Substitutions in a minibinder against a Sulfitobacter SnoaL-like domain-containing protein

Target, the SnoaL-like domain-containing protein from Sulfitobacter (possibly one domain of it): MQPEFEKASDVSEYLLNRTGVALMQGDFESFAPCFILPQHIETFEGRCYVTDRETLHQIFRAVRENYRQRGVTRVVRHCVQAEFKSKNRVEALHEARVYRGDDLLQPPYRTFSWLERREEEGWKVAYSLYAITQAEDHINALLSATAPKRGPSPSH

Starting binder: MSGIEWAAIVESALPPGVVVPAMPDPDDDEAYDAVVERLAALVPPDSGYSPERLRRALERLRERRRR

Co-folded model of the target and the binder:
């Protein structure tokens, strides 16, 4: 169920909570409906065109593997700024901190998103730009689906 | 017009206290290029972030806003 929101920041916080919990629990079935597909996700290093649910799942797994390898125990995110662009569109900026216990594992980083309200499905993420300046393996996980696809050639 | 994405990119790349200019008209090549080059010159040398990364991010934003 998608609640009604008075403030644009509440739309952002709602999606941050749902996506964050699902990601940390490894719950792709709760994670995937929070996103509109297809969409681009971007970093300063490049972008990935996420065409379908399977591509999103690949990125989900890559980000979770990055977290596992680094011993991430929690990711804290909060909305820094948000505004309605229409009744059905929010542009939002959030800041994220990635921890192992009390140790911050990378500089805090900001993510810009636009969020769209789908009539019967509620608010979803339609685009994100991750402004990560350090953490190459994190960036590589976010871009993990940008590799050129192999043609129909058999494996060699 | 919203400047949140422009500000997110520029503020993430530049030190605190740098005045972030308004996003130039994305259809005005000369104005846009001039601001991009001015901002790129302010990128600190002490991180994994570079003027070229800022330039590419701002060019991708420009292309999105031209449509």
């Amino acid at each position: 169920m998608q609640p009604e929101f008075e403030k644009a920041s509440d739309v952002s916080e709602y999606l941050l909570n749902r996506t964050g919990v699902a990601l940390m629990q490894g719950d792709f079935e709760s994670f995937a409906p929070c996103f509109i597909l297809p969409q681009h996700i971007e970093t300063f290093e490049g972008r990935c065109y996420v065409t379908d649910r399977e591509t999103l799942h690949q990125i989900f797994r890559a980000v979770r593997e990055n977290y596992r390898q680094r011993g991430v125990t929690r990711v804290v995110r909060h909305c820094v700024q948000a505004e309605f662009k229409s009744k059905n569109r929010v542009e939002a900026l959030h800041e994220a901190r990635v921890y192992r216990g009390d140790d911050l594992l990378q500089p805090p980083y900001r993510t810009f998103s636009w969020l769209e309200r789908r009539e019967e499905e509620g608010w979803k993420v339609a685009y994100s730009l991750y402004a990560i300046t350090q953490a190459e393996d994190h960036i590589n996980a976010l871009l993990s689906a940008t590799a050129p696809k192999r043609g129909p050639s058999p494996s060699h | 017009m919203s400047g949140i994405e422009w500000a997110a990119i520029v503020e993430s790349a530049l030190p605190p206290g740098v005045v972030v200019p308004a996003m130039p008209d994305p259809d005005d090549d000369e104005a846009y290029d001039a601001v991009v080059e001015r901002l790129a010159a302010l990128v600190p040398p002490d991180s994994g972030y570079s003027p070229e990364r800022l330039r590419r991010a701002l060019e991708r934003l420009r292309e999105r806003r031209r449509r």

All structures and outcomes here were computed rather than measured, so every statement about binding is a prediction from a modeled interface.

Round 1 tried E5Q in the binder's first helix. E5 had no contacts that could be trusted, because the model could not reliably place the starting design on the target. The variant was predicted to be less likely to bind. It had no reliable placement either, so the effect of removing the charge could not be traced. The starting design remained the current lead.

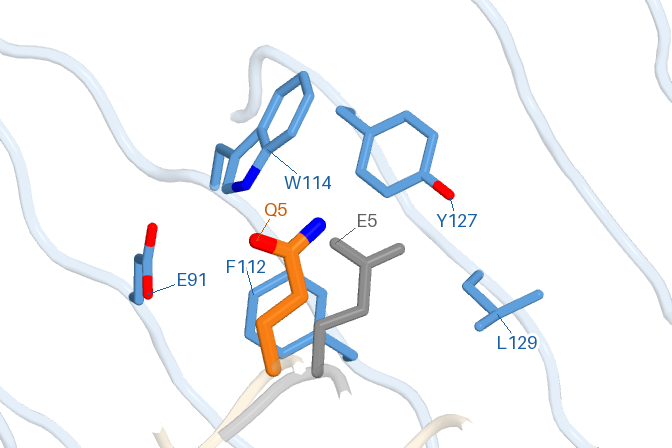
E5Q near target E91, F112, W114, Y127 and L129, with the old side chain in gray, the new one in orange and target residues in blue. Throughout, dashed lines are the polar contacts of just the one model drawn; the discussion ignores those that don't recur across predictions.

Round 2 combined S12D in the first helix with Y49K in a loop, where neither old residue had an established partner. By the model, the pair made binding less likely. The complex stayed uncertain, and the cost of adding an acid could not be separated from that of trading an aromatic ring for a positive charge.

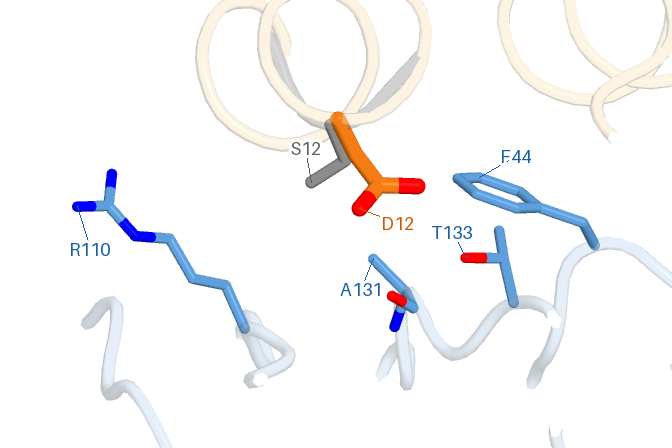
S12D shown with target F44, R110, A131 and T133.

Round 3 tested R60Y in the third helix, where the arginine had no known contact. The predicted chance of binding fell. The tyrosine found no dependable site, which left the drop unexplained.

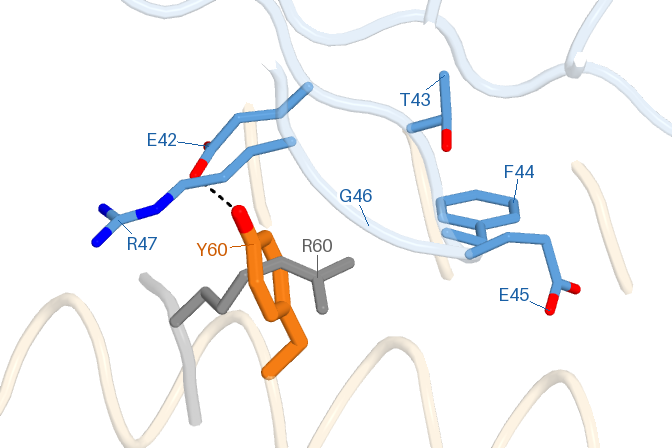
R60Y beside target residues E42 through R47.

Round 4 made A8I, enlarging a small first-helix residue with no assigned contacts. This design was less likely to bind, according to the model. Its position remained unresolved, so a branched hydrophobic side chain here was not enough to define an interface.

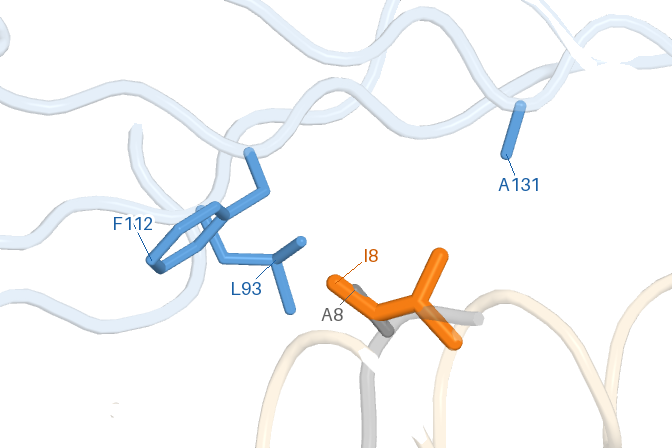
A8I with target L93, F112 and A131.

Round 5 brought S2Y/I9T/R56K, in the opening loop, first helix and third helix respectively. None of the old residues had a settled partner. The model rated binding less likely. With several changes at once and no trustworthy complex, no single substitution could be blamed.

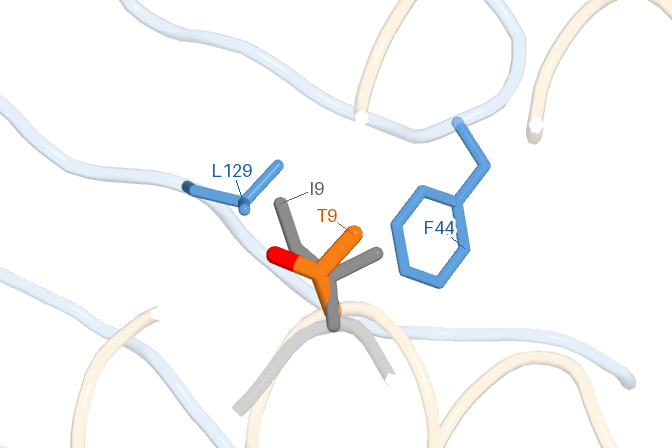
I9T with target F44 and L129.

Round 6 tried I4H, replacing a first-helix isoleucine of unknown contacts with a more polar ring. Binding became less likely in the prediction. The histidine's surroundings were too uncertain to interpret.

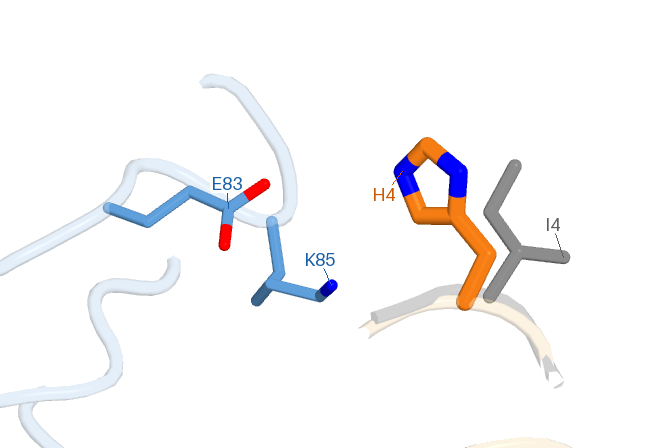
I4H near target E83 and K85, with the old binder laid onto the new pose.

Round 7 paired E5I/E11Y, exchanging first-helix glutamates without defined partners for larger hydrophobic surfaces. The result was less likely to bind than the current lead, by the model. The added nonpolar area produced no credible docking arrangement.

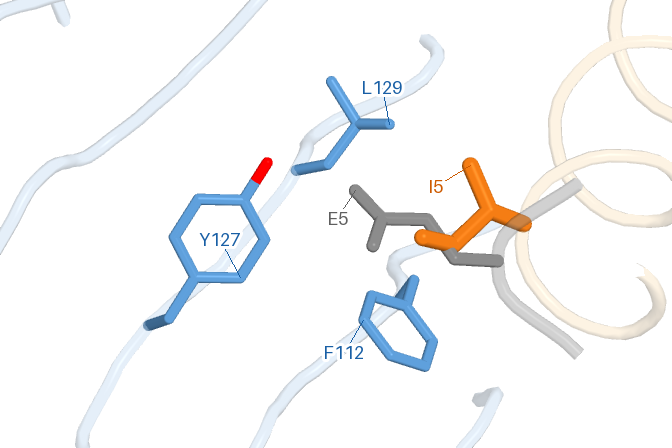
E5I with target F112, Y127 and L129.

Round 8 changed the same unassigned E11 by itself, with E11F. The model again put the likelihood of binding lower. No reliable contacts emerged, although this time the loss belonged to position 11 alone.

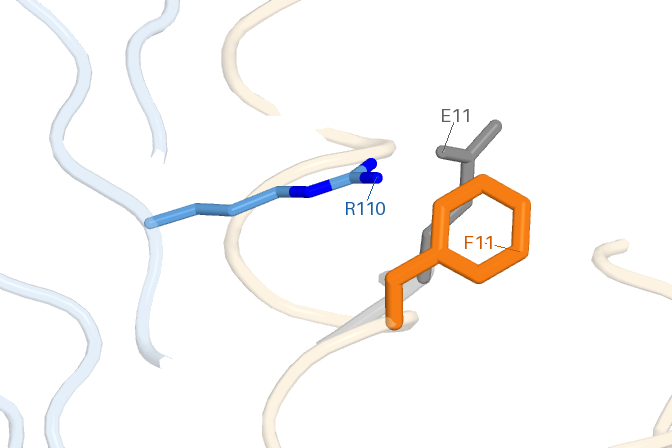
E11F next to target R110.

Round 9 tested I4V, shortening the isoleucine, still without known partners, by one carbon. The variant was computed to be less likely to bind. The model remained unsure where it sat and offered no structural reason.

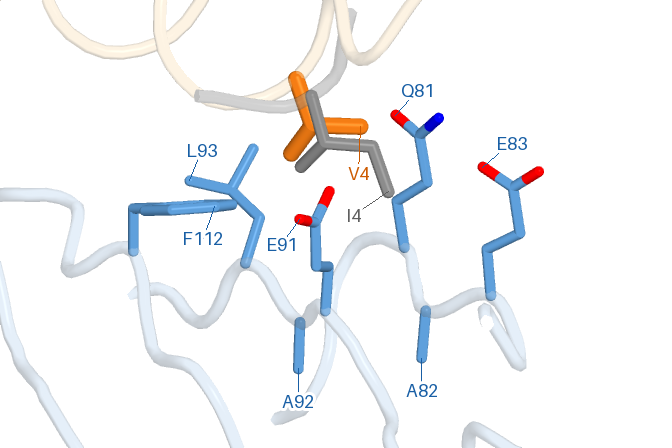
I4V among target Q81, A82, E83, E91, A92, L93 and F112.

Round 10 gave that same isoleucine a polar amide replacement, I4Q. Predicted binding was less likely, and the placement was again doubtful. Histidine, valine and glutamine had all fallen short of isoleucine, though comparisons between such uncertain complexes said little about why.

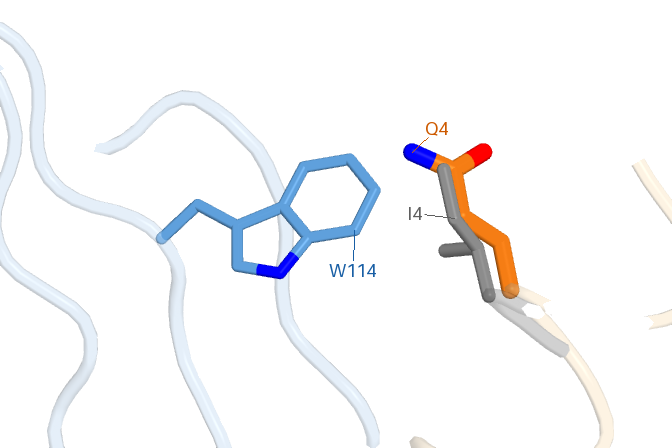
I4Q near target W114, with the old binder superposed on the new pose.

Round 11 made R60Q, removing the charge from a third-helix arginine whose contacts were still undefined. By the model, this lowered the chance of binding. No firm interface appeared to explain it. None of the substitutions so far had been kept.

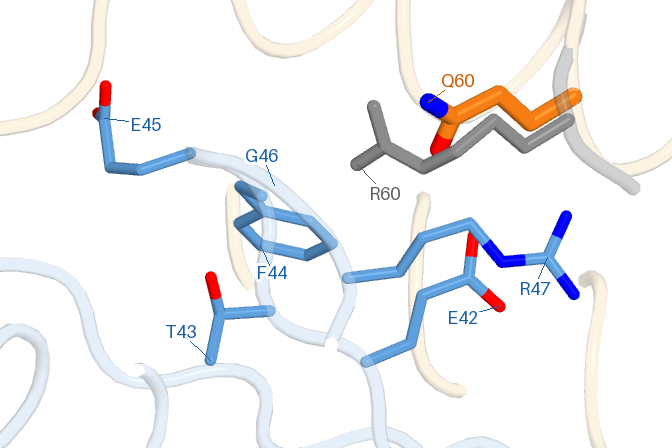
R60Q alongside target residues E42 through R47.

Round 12 introduced A8F/R64K, in the first and third helices, where neither old residue had an identifiable partner. The model judged this design far more likely to bind, and it became the current lead. The binder now had a definite position. F8 lay against target L93, R110, T111, F112, L129 and A131, while K64 formed a hydrogen bond with target Y127. A broad nonpolar ring plausibly covered this largely hydrophobic strand surface in a way that alanine and isoleucine could not. That made F8 the likelier source of the gain, but the substitutions arrived together and their shares were not separated.

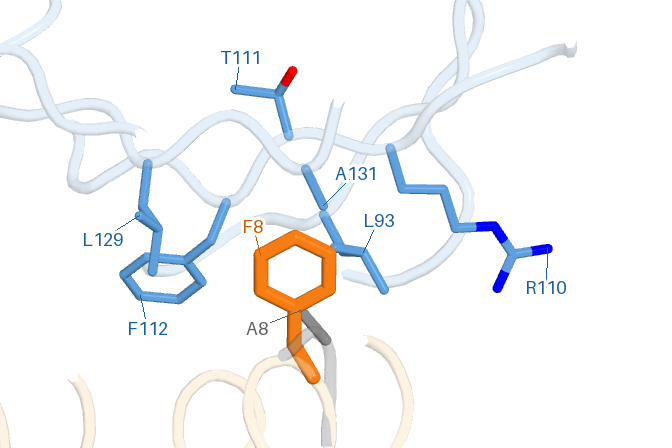
A8F against target L93, R110, T111, F112, L129 and A131.

Round 13 reversed a charge in the third helix with R53E. The arginine had rested against target F44 and E45 and formed a salt bridge with E45. The variant was more likely to bind, by the model, and was carried forward as the current lead. E53 had lost the salt bridge and put a negative charge close to target E45, which would ordinarily be unfavorable. The contacts did not explain the improvement.

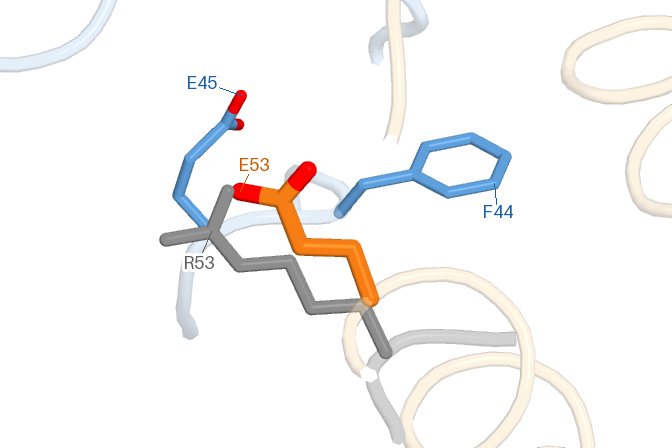
R53E beside target F44 and E45.

Round 14 tried E5Q/F8A/E53R. Binder E5 had touched target F112 and hydrogen-bonded to Y127, F8 had covered the patch around target L93 and F112, and E53 had sat near target E45. The prediction was that binding was far less likely, so the current lead stood. The model could no longer place the binder with confidence, even though K64 was still present. Losing the phenyl ring was a plausible cause, but the other substitutions had each been the less favored choice in an earlier comparison and could have added to the drop.

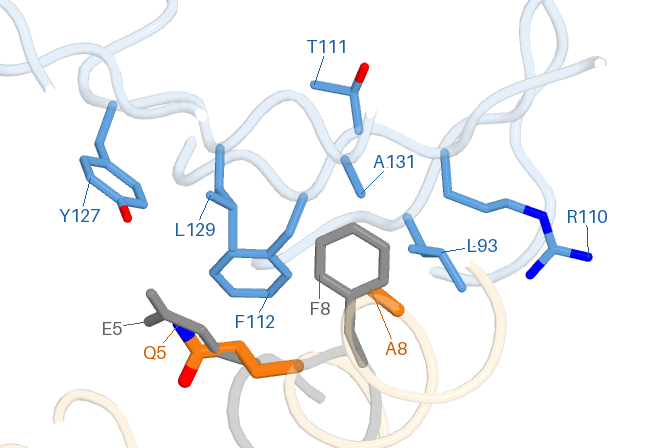
F8A and E5Q with target L93, R110, T111, F112, Y127, L129 and A131.

Round 15 tested F8L/S12A/K64R. In the current lead, F8 occupied its hydrophobic patch, S12 touched target F44, and K64 hydrogen-bonded to target Y127. This combination came out far less likely to bind in the model and was dropped. L8 kept most of the ring's partners but no longer reached target L129, and A12 still met F44. R64 kept the hydrogen bond, leaned on Y127 and gained a salt bridge with target E42, while also approaching the like-charged target R47. Elsewhere, binder E5 picked up target L129 and binder I4 lost target A82. Poorer filling by leucine and repulsion near R47 were both possible explanations, and neither was isolated.

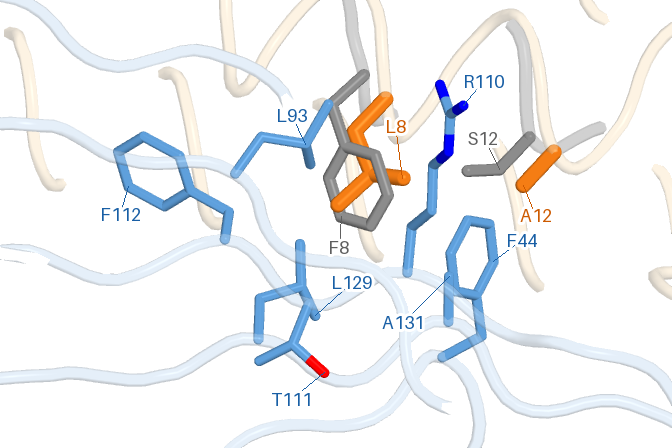
F8L and S12A with target F44, L93, R110, T111, F112, L129 and A131.

Round 16 made the single substitution I9L in the first helix, where isoleucine lay against target F44 and L129. The model found the variant less likely to bind, and I9 was retained. Leucine touched the same residues, so the contacts alone gave no reason. The two side chains are the same size but branch at different carbons, which suggested that shape mattered here as well as hydrophobicity.

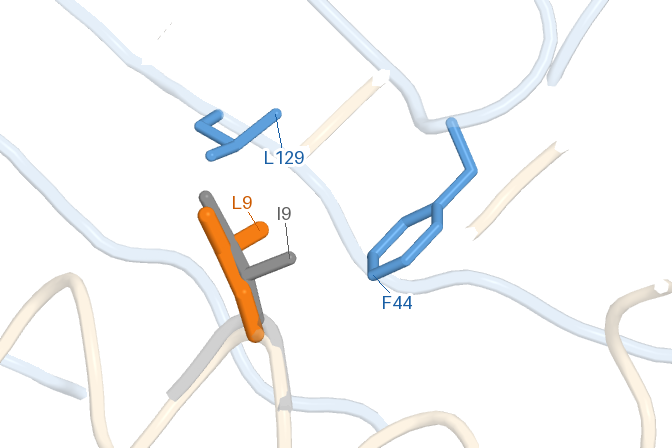
I9L with target F44 and L129.

Round 17 combined I4F/F8A/E53R. Binder I4 had contacted target Q81, A82, E83, E91 and F112, F8 had covered the adjoining patch, and E53 had been near target E45. Binding was far less likely by the model's estimate, and the current lead was unchanged. F4 kept the isoleucine's partners and added target A92 and L93, but A8 only grazed the surface that the ring had covered. R53 restored the salt bridge with E45. Binder S2 gained hydrogen bonds to target E91, binder E5 moved close to the like-charged target E42, S12 lost target F44, and Y49 lost target A131 and its hydrogen bond to the I132 backbone. A ring at position 4 apparently could not stand in for one at position 8, although the return of R53 may also have contributed.

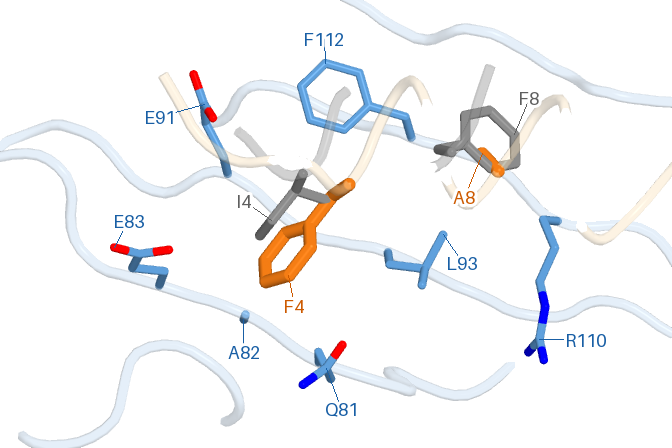
I4F and F8A with target Q81, A82, E83, E91, L93, R110 and F112.

Round 18 tried F8Y/I9V/K64Q. Beforehand, F8 sat on the patch around target L93 and F112, I9 touched target F44 and L129, and K64 hydrogen-bonded to target Y127. The design was predicted to be far less likely to bind and was set aside. Y8 kept all the phenylalanine's partners and added hydrogen bonds to the backbone of target R110, L129 and A131. V9 held F44 but lost L129, and Q64 preserved the bond to Y127. The new hydrogen bonds may not have repaid the cost of burying a hydroxyl, or the loss may have come from the shorter valine or the missing lysine charge. This round could not distinguish among them.

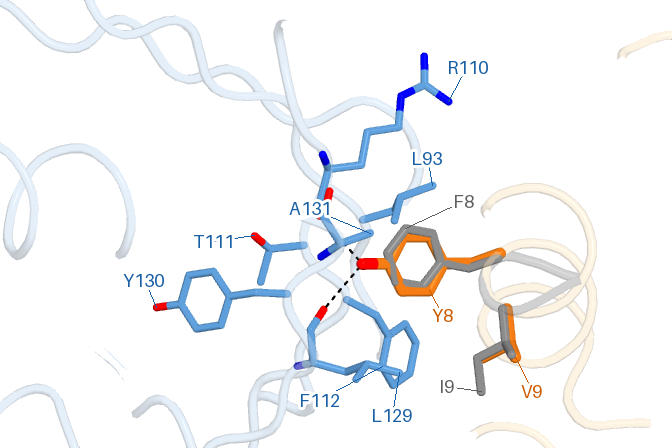
F8Y and I9V with target L93, R110, T111, F112, L129, Y130 and A131.

Round 19 made S12E/V35A/G48S. S12 had touched target F44, V35 in the second helix had no persistent target contact, and G48 in the loop had only brushed target T133. By the model, the variant was more likely to bind, and it became the current lead. E12 lay against target F44 and A131 and formed a salt bridge with target R110. S48 settled against T133, while A35 still had no lasting contact. Binder E11 also gained a salt bridge to R110, and K64 now rested on target Y127. Pairing acids with R110 and fuller contact at T133 were plausible reasons, though no substitution could be credited alone. The shorter aspartate at position 12 had not helped in round 2, but it had come with Y49K and without F8.

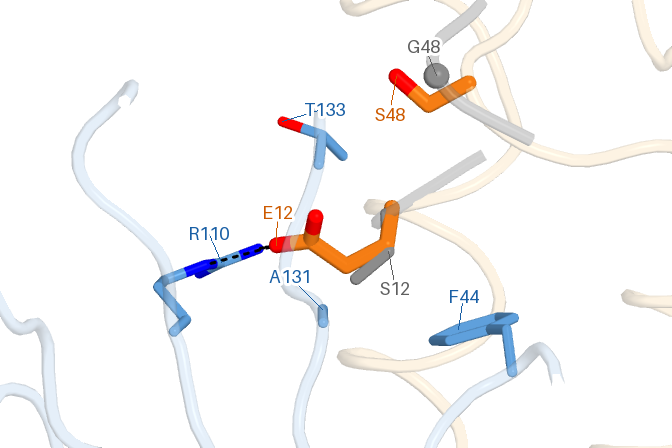
S12E and G48S with target F44, R110, A131 and T133.

The best design overall was that of round 19, carrying A8F/S12E/V35A/G48S/R53E/R64K. It was far more likely to bind than the starting design, by the model, and its interface was predicted with confidence.

Final binder: MSGIEWAFIVEEALPPGVVVPAMPDPDDDEAYDAAVERLAALVPPDSSYSPEELRRALERLREKRRR

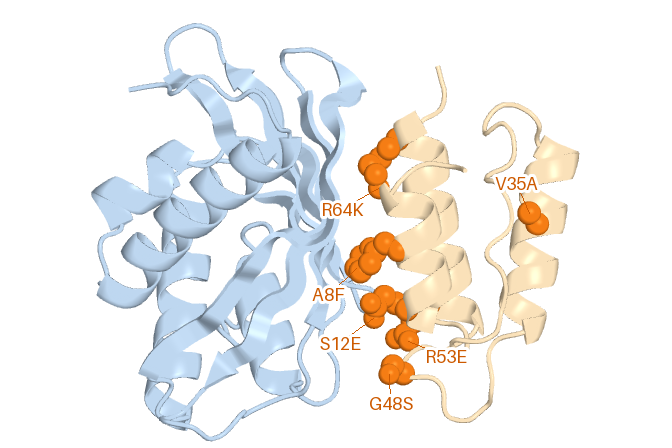
The whole final complex, with the target in pale blue, the binder in pale orange and side chains that differ from the start as orange spheres.

Taken together, the predictions favored a binder whose first helix laid hydrophobic side chains on the target's strands. At the center was phenylalanine at binder position 8, over target L93, R110, T111, F112, L129 and A131. It was flanked by isoleucine at 4, against target Q81, A82, E91 and F112, and isoleucine at 9, against target F44 and L129. Glutamates suited the edges, with binder E5 hydrogen-bonding to target Y127 and binder E11 and E12 pairing with target R110.

The favored design also surrounded target F44, using binder I9, E12, Y49, E53 and A57. In the binder's loop, Y49 reached target A131 and T133 and hydrogen-bonded to the I132 backbone, and a small serine at 48 met T133. The third helix supplied long basic side chains. R56 and R60 hydrogen-bonded to the backbone of target F44 and T43 respectively, K64 engaged target Y127, and R65 paired with target E91. Several of these roles came from the final structure and were never tested individually.

The predictions argued against leucine at binder position 9 and against arginine in place of glutamate at 53. They also disfavored every design with alanine, leucine or tyrosine in place of F8, though each of those carried other changes. Extra salt bridges and hydrogen bonds were a poor guide by themselves, and the best design tolerated like charges between binder E53 and target E45 and between binder R60 and target R47. The modeled preference was for closely fitting hydrophobic side chains first, with polar contacts arranged around them.